How can a small helical protein cover a surface where greasy side chains lie beside charged ones and exposed backbone? That was the problem posed by this site on a bacterial HxlR-like helix-turn-helix protein. All structures and outcomes here came from computational prediction, not from measurement.

The target: MAVGKKDTAPHVGKGHKMAEKKEKGVSCPVETTLAVMAGRWKILIIHQLVDGPKRFNQLQRELGAITHRTLTQQLREMEEDGLVIRTDYSEIPPRVDYTLSPRGMTLKPILIAMEEWAYQHGGYVKK

The starting binder: DEDDDDDDYDDDDDDDPDSEEDEALEKEFNKQYDEALSEFKEELEEAGGDGEAVLMILANFYFALLAIVKEVKAKKKS

The predicted pose of the binder on its target:
């Protein structure tokens, strides 16, 4: 698959440039994984959830720039994709947590591998 | 202090409308994200499927996104 012509815009109604219409739905397994991770906010949400559960307002504060509407939409999409679990504890006052599903958590080693590669070869400094 | 409440529950459809500041910050993130994404796509095209290059390009993109969040977050006034 020719990566250089790929306009891998998010599919959720975001305008994007698809320079070449080839095999968008038929990509190598690595590219499929990247598409899940490369959604505008989705990789950032995964980053926030790898260390444990978060409430909606915690996520919004941590992401800083995301509107409530956009975060709501992203979390719903990630639930549909099987990456995030929304747990309603049915308490008073209500308590809802978001966590990575077991499938979503499988992305954690991938994030670690990217960090390790960047620290070893990319000139980044671990903080 | 007024945003310390960690007992906030998720009501996905509720809430105060997003403020003009919230929308402006999101627009700024989107602009910087789109620039980073454009660079990412160009680099992926050049990599031609080389796995080591792809990992580097993905790592660079990931860290660029984290940096954008940090920068835009710092502009937010409480």
């Amino acid at each position: 698959m020719a990566v250089g012509k790929k306009d891998t815009a998010p599919h959720v109604g975001k305008g994007h440039k698809m320079a070449e219409k080839k095999e968008k739905g038929v990509s190598c397994p690595v590219e499929t994984t990247l598409a899940v991770m490369a959604g505008r906010w989705k990789i950032l949400i995964i980053h926030q959830l790898v260390d444990g559960p978060k409430r909606f307002n915690q996520l919004q504060r941590e992401l800083g720039a995301i509107t409530h509407r956009t975060l709501t939409q992203q979390l719903r999409e990630m639930e549909e994709d099987g990456l995030v679990i929304r747990t309603d504890y049915s308490e008073i006052p209500p308590r809802v947590d978001y966590t990575l599903s077991p499938r979503g958590m499988t992305l954690k080693p991938i994030l670690i591998a990217m960090e390790e590669w960047a620290y070893q070869h990319g000139g980044y400094v671990k903080k | 202090d007024e945003d310390d409440d960690d007992d906030d529950y998720d009501d996905d459809d509720d809430d105060d409308p997003d403020s003009e500041e919230d929308e402006a910050l999101e627009k700024e993130f989107n602009k910087q994200y789109d620039e980073a994404l454009s660079e990412f796509k160009e680099e992926l095209e050049e990599a031609g499927g080389d796995g080591e290059a792809v990992l580097m390009i993905l790592a660079n993109f990931y860290f660029a996104l984290l940096a954008i969040v940090k920068e835009v977050k710092a502009k937010k006034k409480s």

The 78-residue binder had an acidic leading loop and two helices. Each variant was built on the best design so far, called the template, and every swap was in the binder.

The first variant changed Leu55 to Phe and Val69 to Leu, both in the second helix. Leu55 had rested on the target's Met114 and Trp117, and Val69 on its Leu44 and Leu63. The predicted outcome was a gain in binding, and this became the template. Phe55 added the target's Ala113, while Leu69 traded Leu44 for Trp41. The larger side chains probably filled hydrophobic space better, though neither was tested alone.

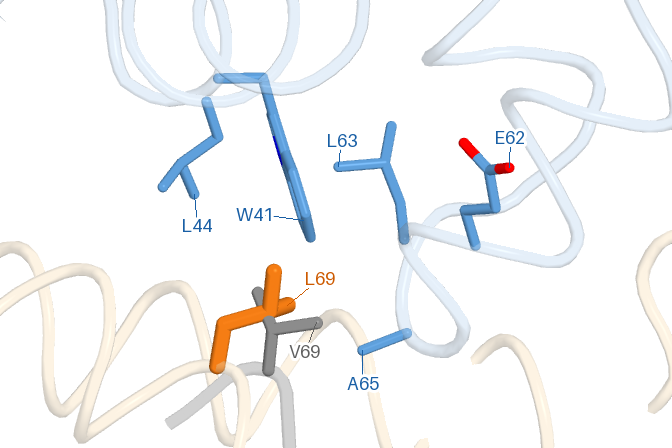
Val69 to Leu near the target's Trp41, Leu44 and Leu63, with the old side chain gray, the new one orange and target residues blue. These views use one predicted model apiece and draw its polar contacts as dashes; the text goes by what most predictions agree on, which may be fewer bonds.

Next came Phe29 to Met, Phe63 to Trp and Leu66 to Asn. Phe29, in the first helix, had touched the target's Trp41 and Leu44; Phe63 its Met114, Glu115 and Ala118; and Leu66 its Leu44 and His47. When evaluated, the swaps badly hurt predicted binding. No reliable pose emerged, so blame could not be assigned.

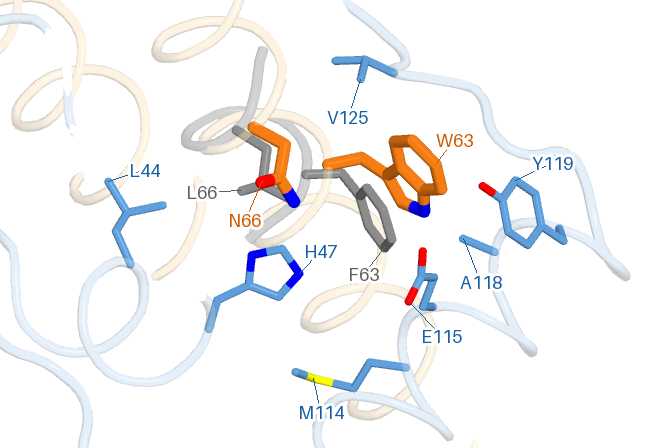
Phe63 to Trp and Leu66 to Asn near the target's Leu44, His47, Met114 and Ala118.

Phe29 to Tyr was then paired with Tyr33 to Trp. Phe29 lay on the target's Trp41 and Leu44, while Tyr33 leaned on its Arg40 and hydrogen-bonded to the backbone of Met37 and Arg40. The change hurt modelled binding. Tyr29 gained a bond to the Arg40 backbone, but Trp33 kept only packing, suggesting that the hydroxyl at 33 was missed.

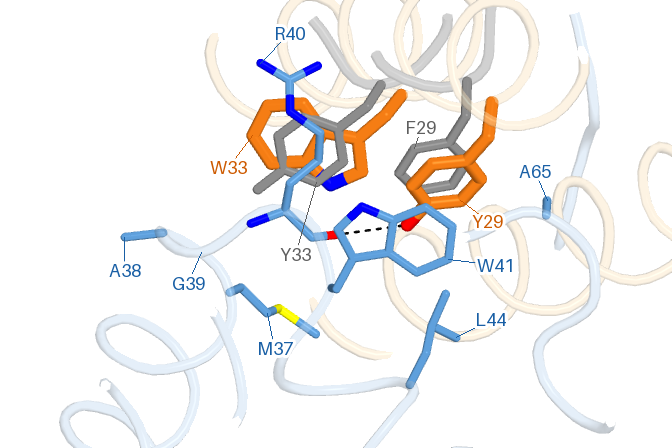
Phe29 to Tyr and Tyr33 to Trp near the target's Met37, Arg40, Trp41 and Leu44.

Another variant combined Asp13 to Gly, at a loop position without a steady partner, with Phe29 to Val, over the target's Trp41 and Leu44. It showed poorer predicted binding. The binder shifted, Gly13 grazed the target's His68, and Val29 reached only Ala65. Valine was probably too short to replace the ring.

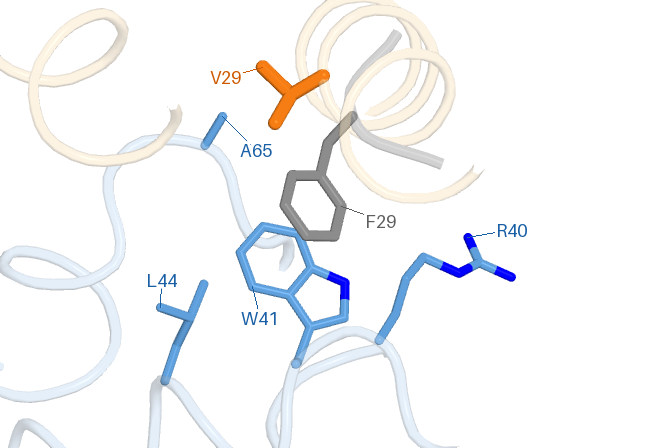
Phe29 to Val near the target's Trp41, Leu44 and Ala65.

Asp6 to Asn, Asp10 to Ala and Tyr33 to Arg followed. The aspartates had brushed the target's Asn57 and Arg55, respectively, and Tyr33 had held its backbone at Met37 and Arg40. The thing to know was that the predicted interaction weakened sharply. No pose could be trusted, though repulsion between the new arginine and the target's Arg40 was a plausible cause.

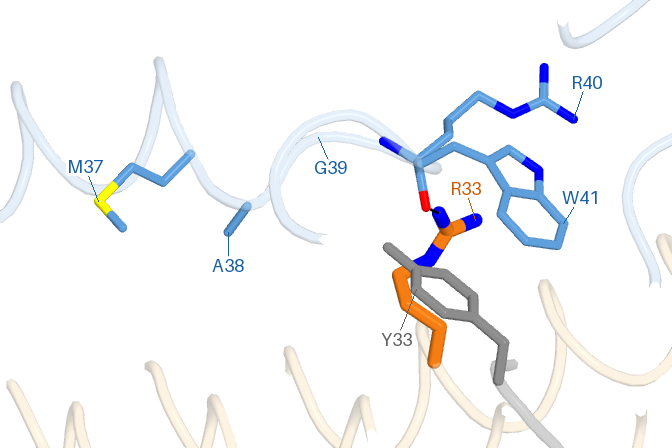
Tyr33 to Arg near the target's Met37 and Arg40.

Asp11 to Ala came with Leu69 to Phe. Asp11 had skimmed the target's Arg55, and Leu69 had sat against its Trp41 and Leu63. Once these swaps were made, the modelled interaction was undermined. Ala11 had no lasting contact, Phe69 traded Trp41 for Leu44, and the binder's Tyr62 lost its hydrogen bond to the target's His47. The ring may have been too bulky.

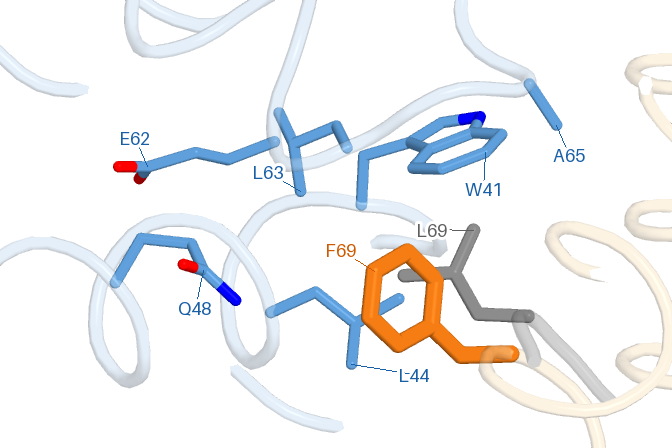
Leu69 to Phe near the target's Trp41, Leu44 and Leu63.

Glu26 to Lys was tried alone. This first-helix glutamate had hydrogen-bonded to the target's Thr67 and Thr70 and to the backbone of Ala65 and Thr67. The predicted outcome was a large loss of binding, with no dependable pose. A carboxylate accepts hydrogen bonds from hydroxyls and backbone amides, which lysine's charged amine cannot do, so the swap probably removed an anchor.

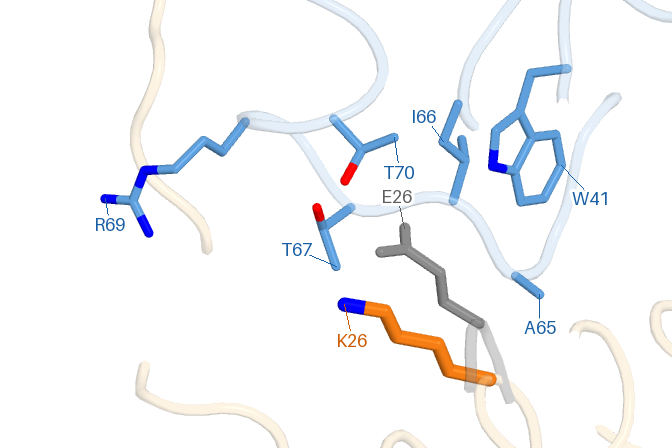
Glu26 to Lys near the target's Ala65, Thr67 and Thr70.

Leu25 to Thr accompanied Tyr33 to His. Leu25 had touched the target's Ala65, and Tyr33 its Arg40 side chain and nearby backbone. On evaluation, the pair greatly hurt computed binding. Thr25 still met Ala65 and His33 still met Arg40, but the backbone hydrogen bonds vanished. This again pointed to tyrosine's hydroxyl, although the smaller, more polar threonine could have contributed.

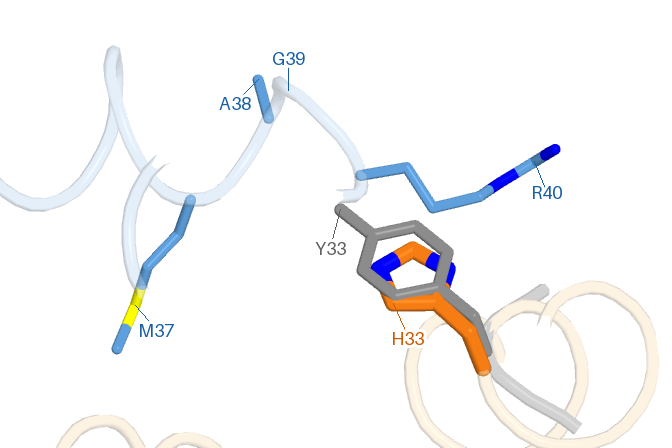
Tyr33 to His near the target's Met37 and Arg40.

Asp7 to Val altered a loop residue whose backbone had bonded to the target's Asn57. The change was about neutral for predicted binding and was not kept. Val7 found no steady partner, so that bond apparently mattered little.

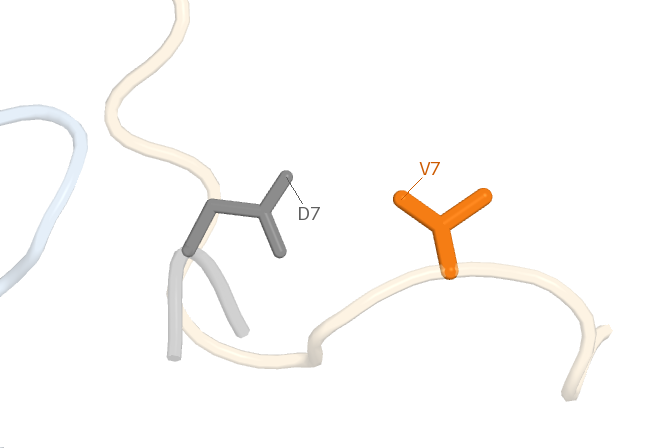
Asp7 to Val, with the old binder laid onto the new pose and no target residue close enough to draw.

Lys76 to Arg lay just beyond the second helix, where the lysine had grazed the target's Gly64. The variant showed much better predicted binding and became the template. Arg76 hydrogen-bonded to the Gly64 backbone, a job suited to its long reach and broad guanidinium group. That bond may not have been the whole explanation, since Lys76 had also made it in some poorer variants.

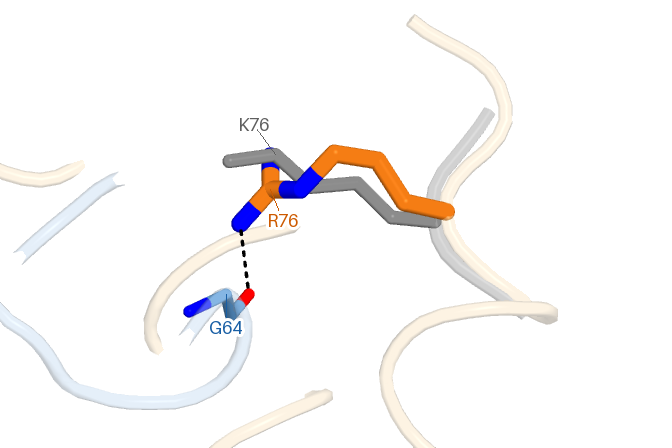
Lys76 to Arg beside the target's Gly64.

Phe29 to Tyr returned, now with Leu58 to Met and Phe63 to Met. Phe29 had covered the target's Trp41 and Leu44; Leu58 its Thr33, Leu34 and Met37; and Phe63 its Glu115, Ala118 and Tyr124. The point to note was that the modelled interaction strengthened, making this the template. Tyr29 bonded to the target's Arg40 backbone, Met58 added its Val30 and Met114, and Met63 added its Tyr119. The binder's Glu23 also formed a salt bridge with the target's Arg69. Flexible methionines may have followed the surface better, but credit could not be divided.

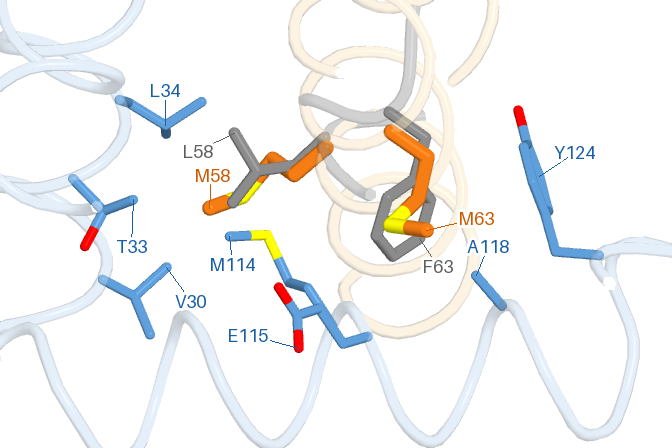
Leu58 to Met and Phe63 to Met near the target's Val30, Leu34, Met114 and Tyr124.

Asp14 to Arg was joined by Phe61 to Tyr. Asp14 had no regular partner, and Phe61 had rested on the target's Met37. With both made, the predicted interaction was weakened. Arg14 stayed free and Tyr61 stayed on Met37, but the binder's Tyr33 lost its bond to the Met37 backbone. The added hydroxyl may have disturbed it.

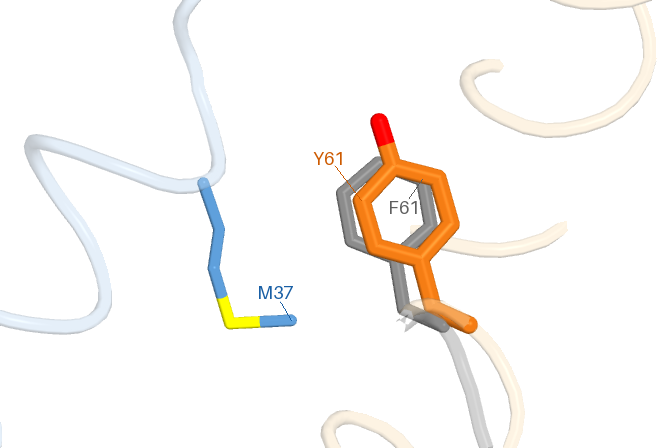
Phe61 to Tyr beside the target's Met37.

Leu66 to Met changed a side chain lying against the target's His47. The outcome was no real change in predicted binding, and the template stayed. Met66 also reached the target's Glu115, but an extra contact evidently need not bring a gain.

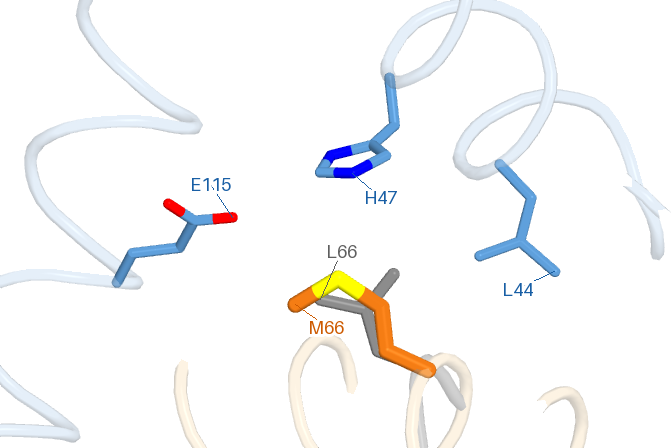
Leu66 to Met near the target's His47 and Glu115.

Tyr29 to His replaced the ring that covered the target's Trp41 and Leu44 and bonded to its Arg40 backbone. Tested alone, it hurt modelled binding. The pose moved and His29 retained only Trp41, probably being too small and polar to do both jobs.

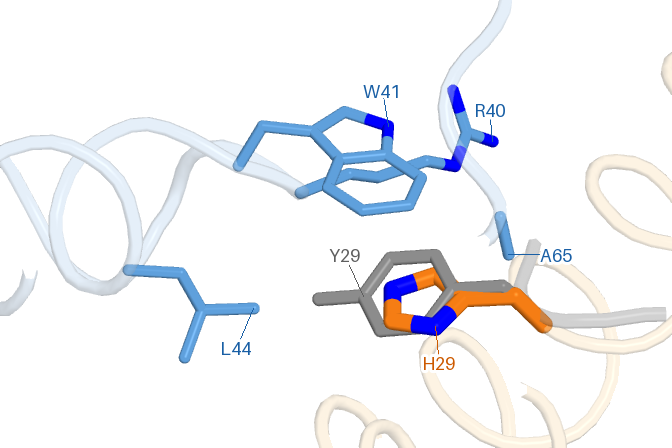
Tyr29 to His near the target's Arg40, Trp41 and Leu44.

Asp14 to Thr, at the unpartnered loop position, came with Asp22 to Pro, where the first helix brushed the target's Ala65 and Thr67. The change hurt predicted binding. Thr14 stayed free and Pro22 made only glancing contacts, while the binder shifted and its Asp18 and Glu23 lost their bonds to the target's Arg69. Proline's rigid backbone may have repositioned them.

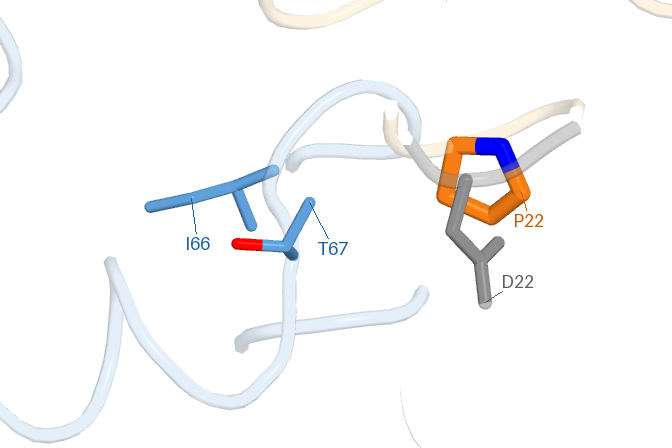
Asp22 to Pro near the target's Ile66 and Thr67.

Glu23 to Met, Phe61 to Tyr and Val72 to Thr were made together. The old residues had, respectively, paired with the target's Arg69, rested on its Met37 and skimmed its Ala65. The variant showed poorer computed binding. Tyr61 bonded to the Met37 backbone and Thr72 met Gly64, but the salt bridge was gone, and in the shifted pose the binder's Tyr29 let go of the target's Arg40 and Leu44. Those losses probably outweighed the additions.

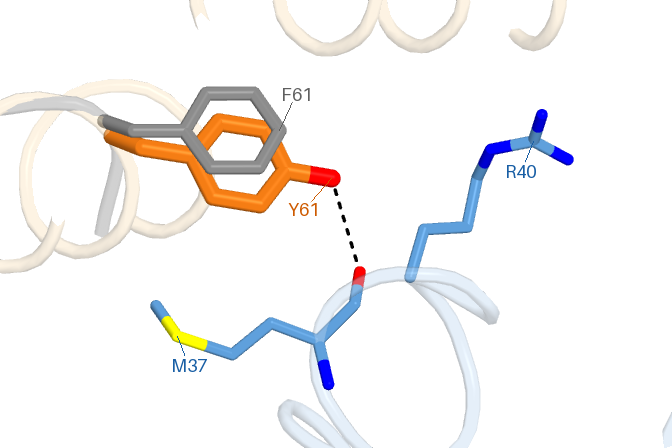
Phe61 to Tyr near the target's Met37 and Arg40.

The best design carried Tyr29, Phe55, Met58, Met63, Leu69 and Arg76. Its interface was confidently modelled, and its predicted binding was far better than at the start.

Its sequence: DEDDDDDDYDDDDDDDPDSEEDEALEKEYNKQYDEALSEFKEELEEAGGDGEAVFMIMANFYMALLAILKEVKAKRKS

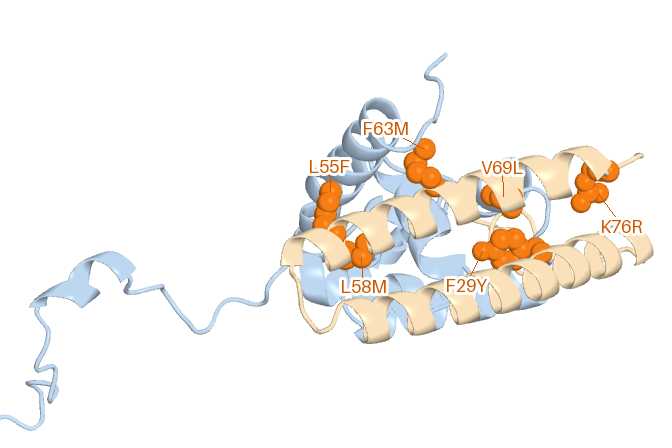
The final complex, with the target pale blue, the binder pale orange and side chains that differ from the start as orange spheres.

For this target, the predictions favored hydrophobic packing edged by hydrogen bonds to exposed backbone. The clearest single-swap evidence supported the binder's Glu26 at the target's Thr67 and Thr70, Arg76 at its Gly64, and tyrosine over histidine at 29, against its Trp41 and Leu44. Grouped swaps suggested keeping Tyr33 beside the target's Met37 and Arg40, and Glu23 opposite its Arg69. Along the binder's second helix, the favored set was Phe55, Met58, Met63 and Leu69, with Tyr62 bonding to the target's His47 and either leucine or methionine at 66. The predictions argued against a positive charge at 26 and small side chains at 29 and, less firmly, against replacing Tyr33 or placing proline at 22, tyrosine at 61 or phenylalanine at 69.